# Editing a minibinder against an RNA polymerase sigma-70 region 2 domain-containing protein

The target was an RNA polymerase sigma-70 region 2 domain-containing protein from Anaerotignum lactatifermentans.

Target sequence: MQEKNIIDAIKAGDEQAMQKIICRYSRLLWSIVGAVLSQVGTTEDMEECVADVFIDLWEHPQKYDESRGGLKAWLSVIARNKAIDRYRQKNKDTDHSFGGNSAGARKIPADGIGGSLPAGL

Starting binder: SVEFYKMMLDADGYKDFFEGLVQNRLAMKELFKVYIENLRKYYNEFSEKQKEFLKIVFEAAEEFLKAKSDEEIEKIGEKYYKKIEEWEKSQ

All structures and binding effects described here were computed, and none were measured.

## Round 1: G to W at position 13, E to Y at position 74, G to D at position 77

These edits were expected to reduce affinity, and the starting binder remained the parent sequence. Its loop residue G13 had only grazed target R27, while positions 74 and 77, in helix 5, had no steady contact. The variant could not be placed reliably. Losing glycine may have strained the loop, but no edit was tested alone.

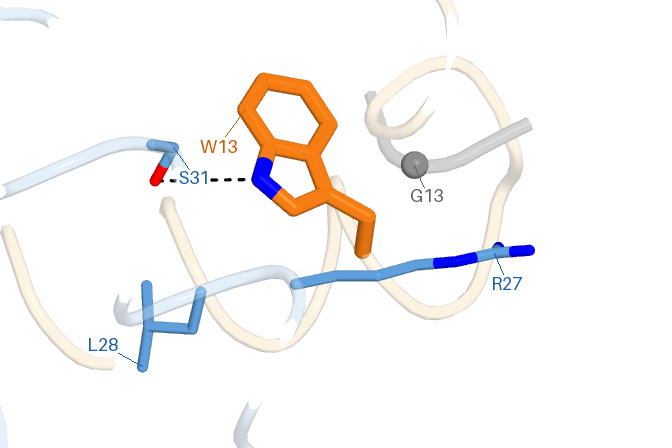
G to W at position 13 near target R27, L28 and S31, with the old side chain gray, the new one orange and target residues blue. Here and below, any dashes link polar atoms that lie close in one sampled model; only those that persist from model to model count as bonds in the text.

## Round 2: D to W at position 12, Q to Y at position 23, A to I at position 27

The modelled interface deteriorated, with no dependable pose. Loop residue D12 had made little contact. In helix 2, however, Q23 had packed against target I32, S76 and R80 and hydrogen-bonded to R80, while A27 lay against target R80 and I84. Enlarging both may have crowded this patch.

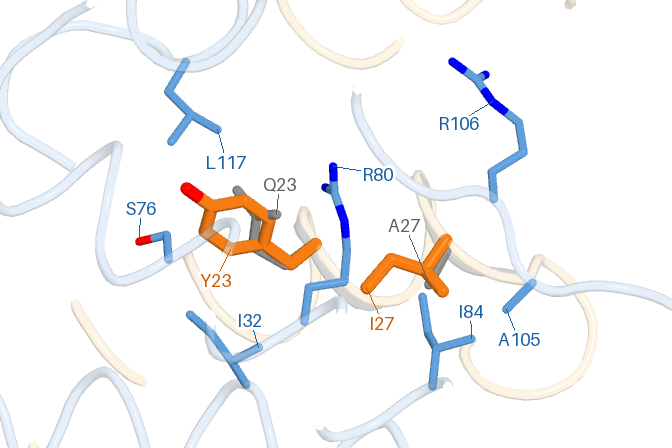
Q to Y at position 23 and A to I at position 27, overlaid on the earlier pose near target I32, S76, R80 and I84.

## Round 3: M to W at position 7, A to G at position 27

This pair was expected to enhance affinity greatly and became the parent sequence. In helix 1, M7 had made no steady contact, whereas W7 packed on target R27, W30 and L117 and formed a backbone hydrogen bond with R27. G27 only brushed target R80 and I84. Elsewhere, binder D10 gained a salt bridge to target R27. The broad indole may have filled unused surface, or glycine may have let helix 2 settle; their effects could not be separated.

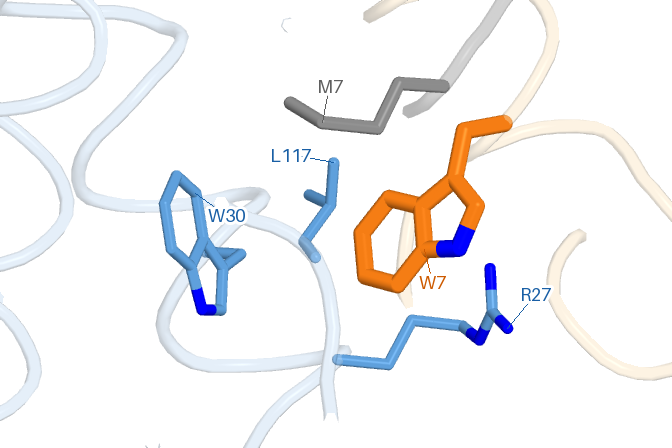
M to W at position 7 with target R27, W30 and L117.

## Round 4: L to I at position 31, Y to R at position 35

Predicted affinity fell sharply, and no trustworthy pose emerged. Both residues sat in helix 3, L31 against target Y87 and Y35 against target A35. Branching close to the backbone or adding a charge could each have disturbed this largely nonpolar packing.

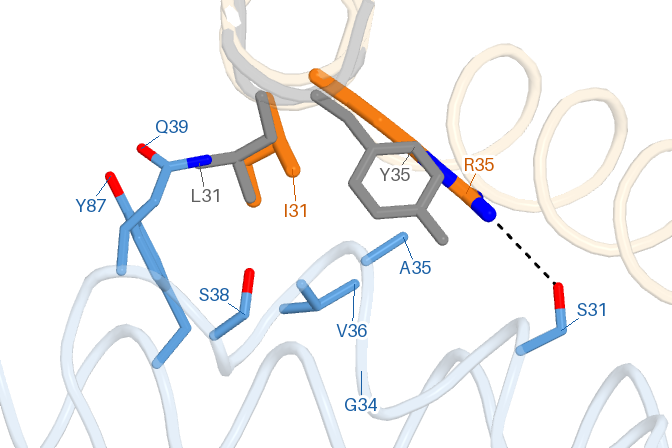
L to I at position 31 and Y to R at position 35 near target A35, V36 and Y87.

## Round 5: M to R at position 8, D to L at position 12, N to L at position 24

The modelled interface improved, and all three edits entered the parent sequence. M8, in helix 1, had packed on target R27, W30 and S31. In a shifted pose, L12 took over that patch from the loop, where D12 had made no steady contact. R8 instead hydrogen-bonded to the backbone of target S31 and lay against G34. In helix 2, L24 reached target V36 as well as the A35 that N24 had touched.

Both leucines plausibly suited these nonpolar surfaces better than their polar predecessors. Binder D16 also gained a salt bridge to target R27, although W7 lost some of its contacts.

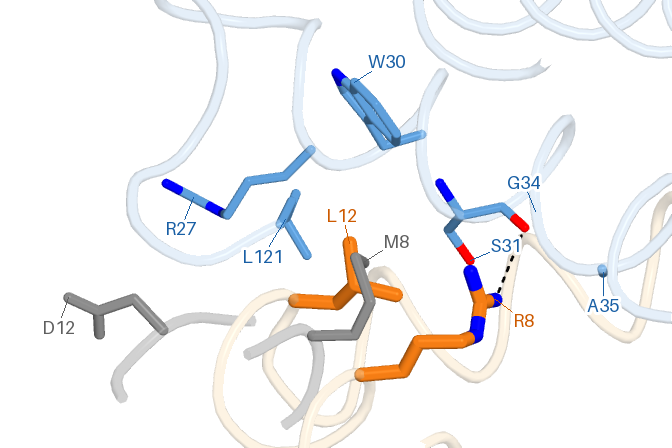
M to R at position 8 and D to L at position 12 near target R27, W30, S31 and G34.

## Round 6: R to N at position 8, A to I at position 11, L to F at position 26

A large reduction in affinity was expected. N8 merely skimmed target W30, probably too short to keep arginine's contacts with target S31 and G34. The other substitutions added no partners: I11 still grazed target R27, and F26 packed on target R80 as leucine had.

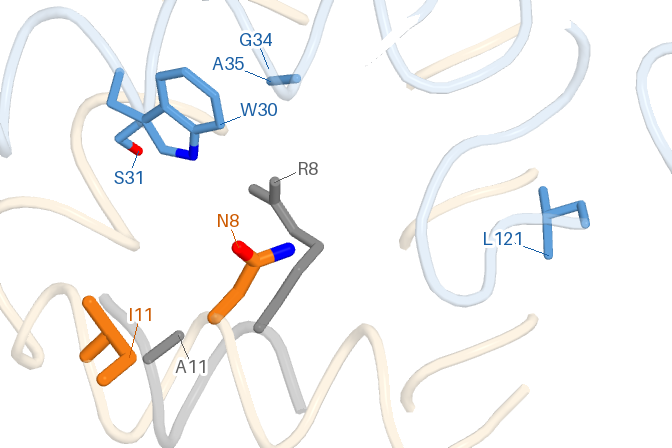
R to N at position 8 and A to I at position 11 near target W30, S31 and G34.

## Round 7: L to F at position 12, L to M at position 26, Y to F at position 35

Here the modelled interface deteriorated badly. F12 kept target W30 and S31 but traded packing on R27 for a backbone hydrogen bond. M26 stayed on target R80, while F35 lost target A35. Binder R8, D16 and G20 each lost a contact too, suggesting that the bulkier ring at 12 may have unsettled its neighbours.

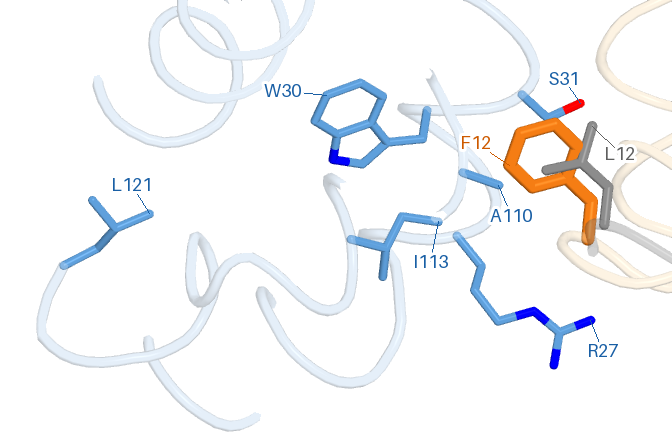
L to F at position 12 beside target R27, W30 and S31.

## Round 8: F to I at position 4, D to E at position 16, F to L at position 64

The variant was expected to enhance affinity and replaced the parent sequence. The contacts did not explain why. E16, in helix 2, kept aspartate's packing on target R27 and L28, its salt bridge to R27 and its backbone hydrogen bond with S31. I4 touched target S38 less than F4 had, and position 64, in helix 4, had no steady contact either way. The pose shifted, and binder L12 and Y35 left target W30 and A35, respectively.

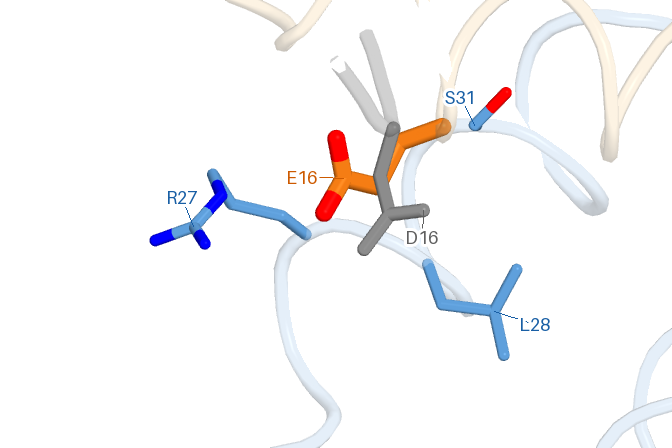
D to E at position 16 with target R27, L28 and S31.

## Round 9: L to F at position 12, L to K at position 24, E to N at position 30

These changes were expected to reduce affinity severely and left the pose uncertain. Lysine put a charge where L24 had covered target A35 and V36, a likely penalty. Phenylalanine again displaced L12 from its place on target R27 and S31, so it shared the suspicion. E30, in helix 3, had lacked a steady partner.

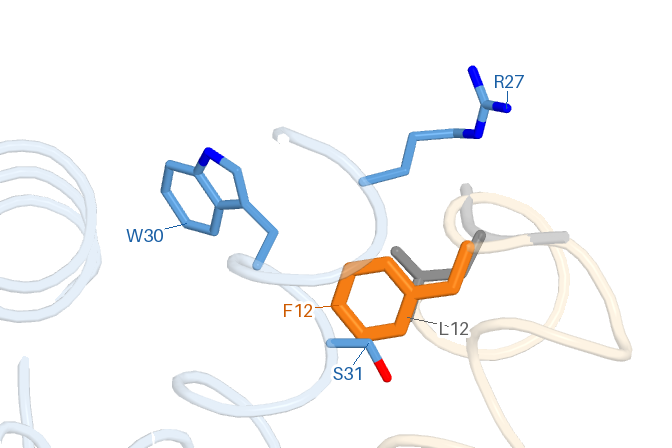
L to F at position 12, overlaid on the earlier pose beside target R27, W30 and S31.

## Round 10: R to V at position 8, F to I at position 18, E to V at position 78

The modelled interface became much worse. V8 lost arginine's contacts with target S31 and G34, again suggesting a need for reach. Positions 18 and 78 had no steady contact before or after. As the pose shifted, binder I4 gained packing on target S38 and M46, but Y5 lost its hydrogen bond to target Q39, and L26 left target R80.

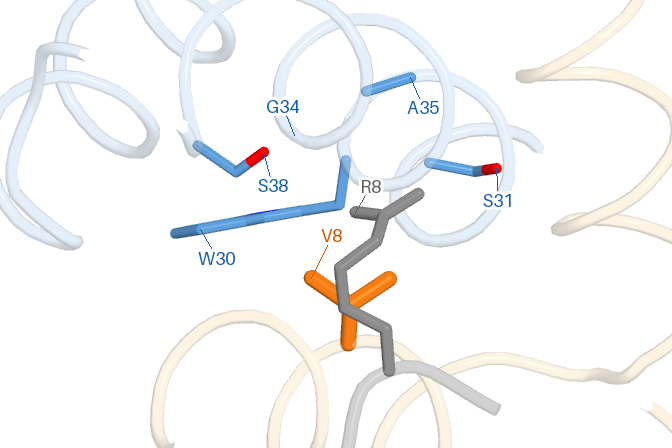
R to V at position 8 near target S31 and G34.

## Round 11: R to M at position 8, L to A at position 12, D to K at position 70

Affinity was expected to drop. M8 still reached target G34 but could not supply arginine's hydrogen bond to S31. A12 formed a backbone hydrogen bond with target R27 but gave up leucine's packing, and position 70 remained without a partner. Renewed packing by binder W7 and Y35 apparently did not compensate.

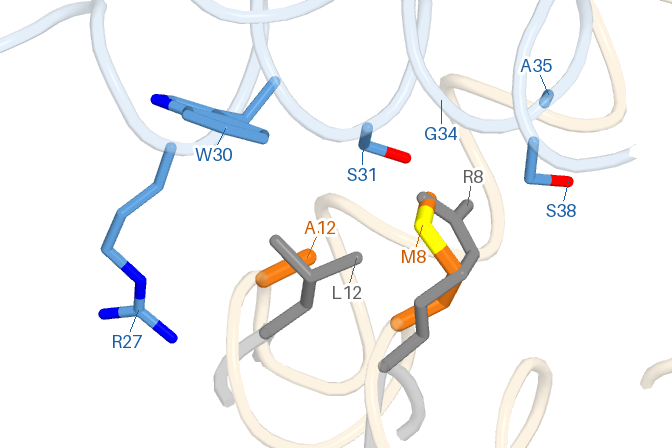
R to M at position 8 and L to A at position 12 near target R27, S31 and G34.

## Round 12: I to L at position 4, Q to M at position 23

The modelled interface deteriorated substantially, and the binder adopted a different pose. L4 lost isoleucine's faint contact with target S38. M23 lay on target Q19, abandoning glutamine's site at I32, S76 and R80. Methionine lacks the amide that can accept a hydrogen bond from arginine, so that bond may have helped fix the binder's orientation.

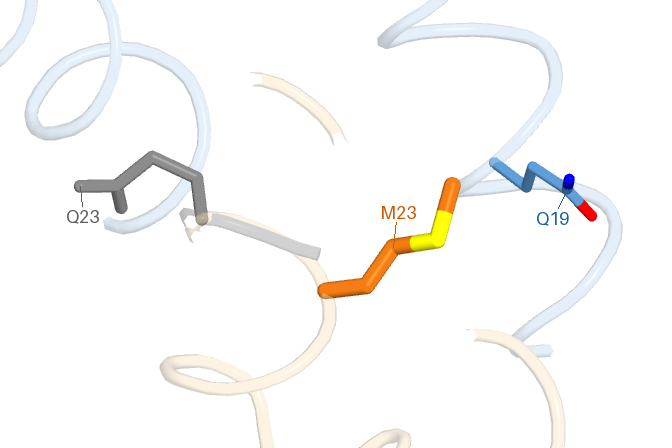
Q to M at position 23 beside target Q19, with the old binder overlaid on the new pose.

## Round 13: G to T at position 27, E to Q at position 74, E to K at position 78

This set was expected to reduce affinity markedly, despite adding contacts. Where glycine had hardly touched, T27 packed on target R80, I84 and I108 and made a backbone-to-backbone hydrogen bond with R106. Q74 reached target L117, while K78 found no partner. Several gains involved the target's glycine-rich, possibly flexible tail, and they came as binder Q23 left target S76 and L26 left target R80, perhaps a poor exchange.

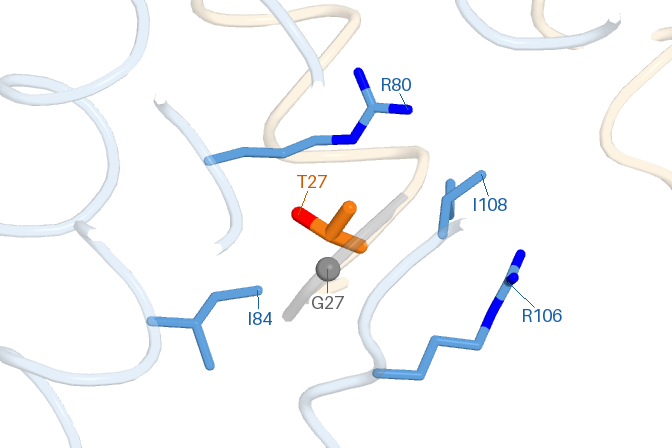
G to T at position 27 with target R80, I84, R106 and I108.

## Round 14: E to F at position 19, G to Q at position 27, E to I at position 78

Predicted affinity declined steeply, with no convincing pose. In helix 2, E19 had packed on target L28 and formed a salt bridge with K72, which phenylalanine could not make. Q27 again added bulk near target R80 and I84. Either could have been responsible; E78 had made no steady contact.

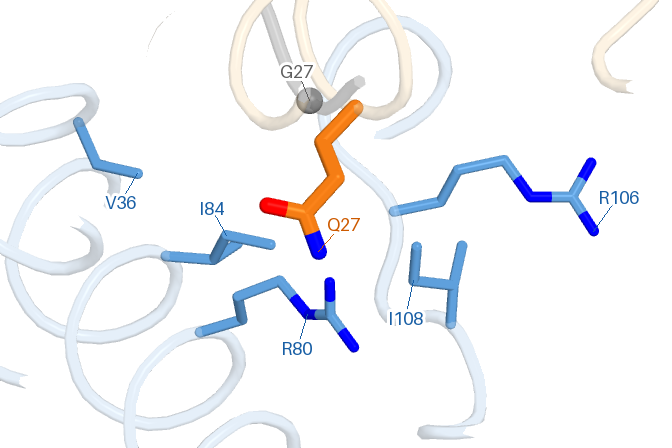
G to Q at position 27 near target V36, R80 and I84.

## Round 15: I to Y at position 4, F to H at position 17, E to R at position 78

Expected affinity was essentially unchanged, so the parent sequence stayed. Y4 reached further than isoleucine, packing on target S38 and M46 and hydrogen-bonding to the G34 backbone. H17 formed a backbone hydrogen bond with target S31, which F17 had only brushed, and R78 had no partner. The shifted pose took binder L26 off target R80, possibly offsetting the gains.

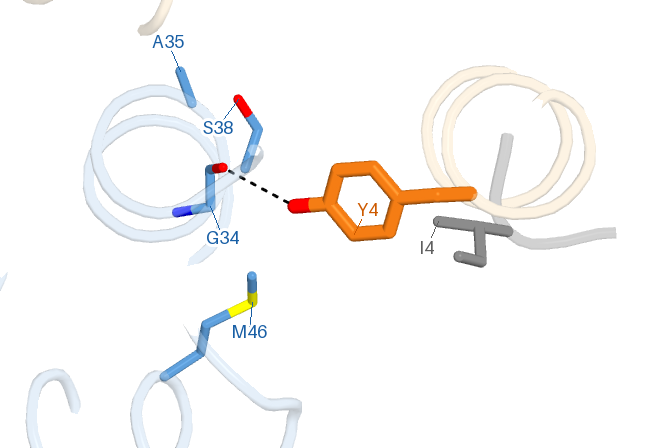
I to Y at position 4 with target G34, A35, S38 and M46.

## Round 16: F to H at position 17, E to A at position 30, Y to M at position 81

The modelled interface deteriorated greatly, for reasons the contacts did not reveal. H17 again bonded to target S31, position 30 had no steady contact, and M81 lost only tyrosine's slight touch on target K72. Since H17 had been tolerated in another combination, the other edits were more suspect, perhaps through effects on the binder's fold.

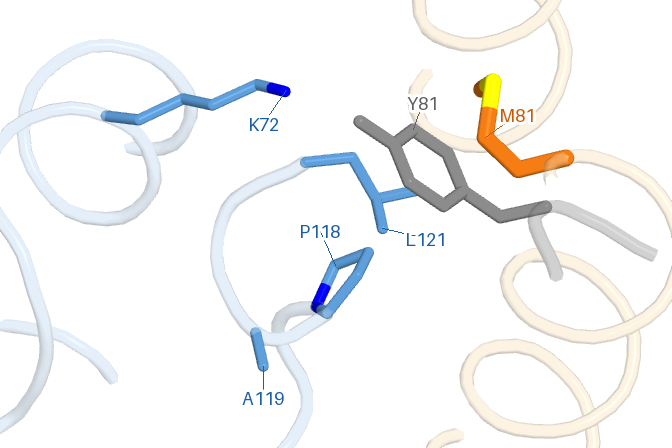
Y to M at position 81 near target K72, P118, A119 and L121.

## The resulting design and what the target wants

The best design came from round 8 and carried the edits of rounds 3, 5 and 8. Its interface was modelled with confidence, and its predicted affinity was far above that of the starting binder.

Final binder: SVEIYKWRLDALGYKEFFEGLVQLRLGMKELFKVYIENLRKYYNEFSEKQKEFLKIVFEAAEELLKAKSDEEIEKIGEKYYKKIEEWEKSQ

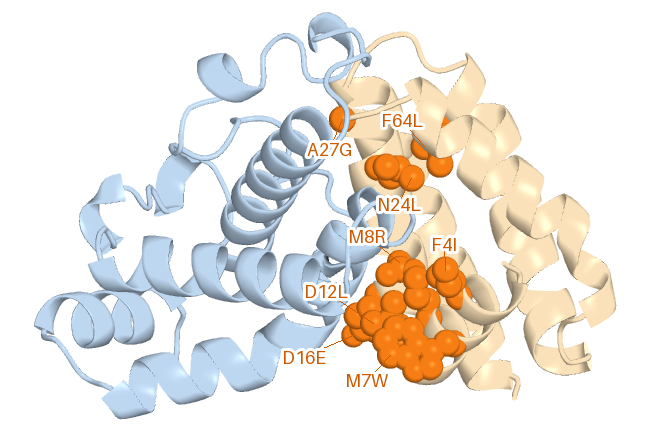
The final complex, with the target pale blue, the binder pale orange and side chains that differ from the start as orange spheres.

Because edits always came in groups, preferences at single positions remain inferences. Around target R27 to G34, the predictions favored a long hydrogen-bond donor at binder position 8 (arginine), a medium nonpolar residue at 12 (leucine) and an acid at 16 to pair with target R27. Tryptophan at 7 arrived with the largest gain, though it kept no steady contact in the final model.

Further along, they favored E19 for target K72, the amide of Q23 for target R80, and glycine at 27. Binder L24, L26, M28 and L31 supplied nonpolar packing across target A35, V36, R80, I84 and Y87. Binder Y5 and G20 added hydrogen bonds to target Q39 and S31, respectively.

The predictions disfavored variants with short side chains at 8, aromatics or alanine at 12, a charge at 24 or 35, added bulk at 27, or loss of the polar groups at 19 and 23. Extra contacts alone did not ensure a better predicted interface, particularly when the packing around target R80 was given up.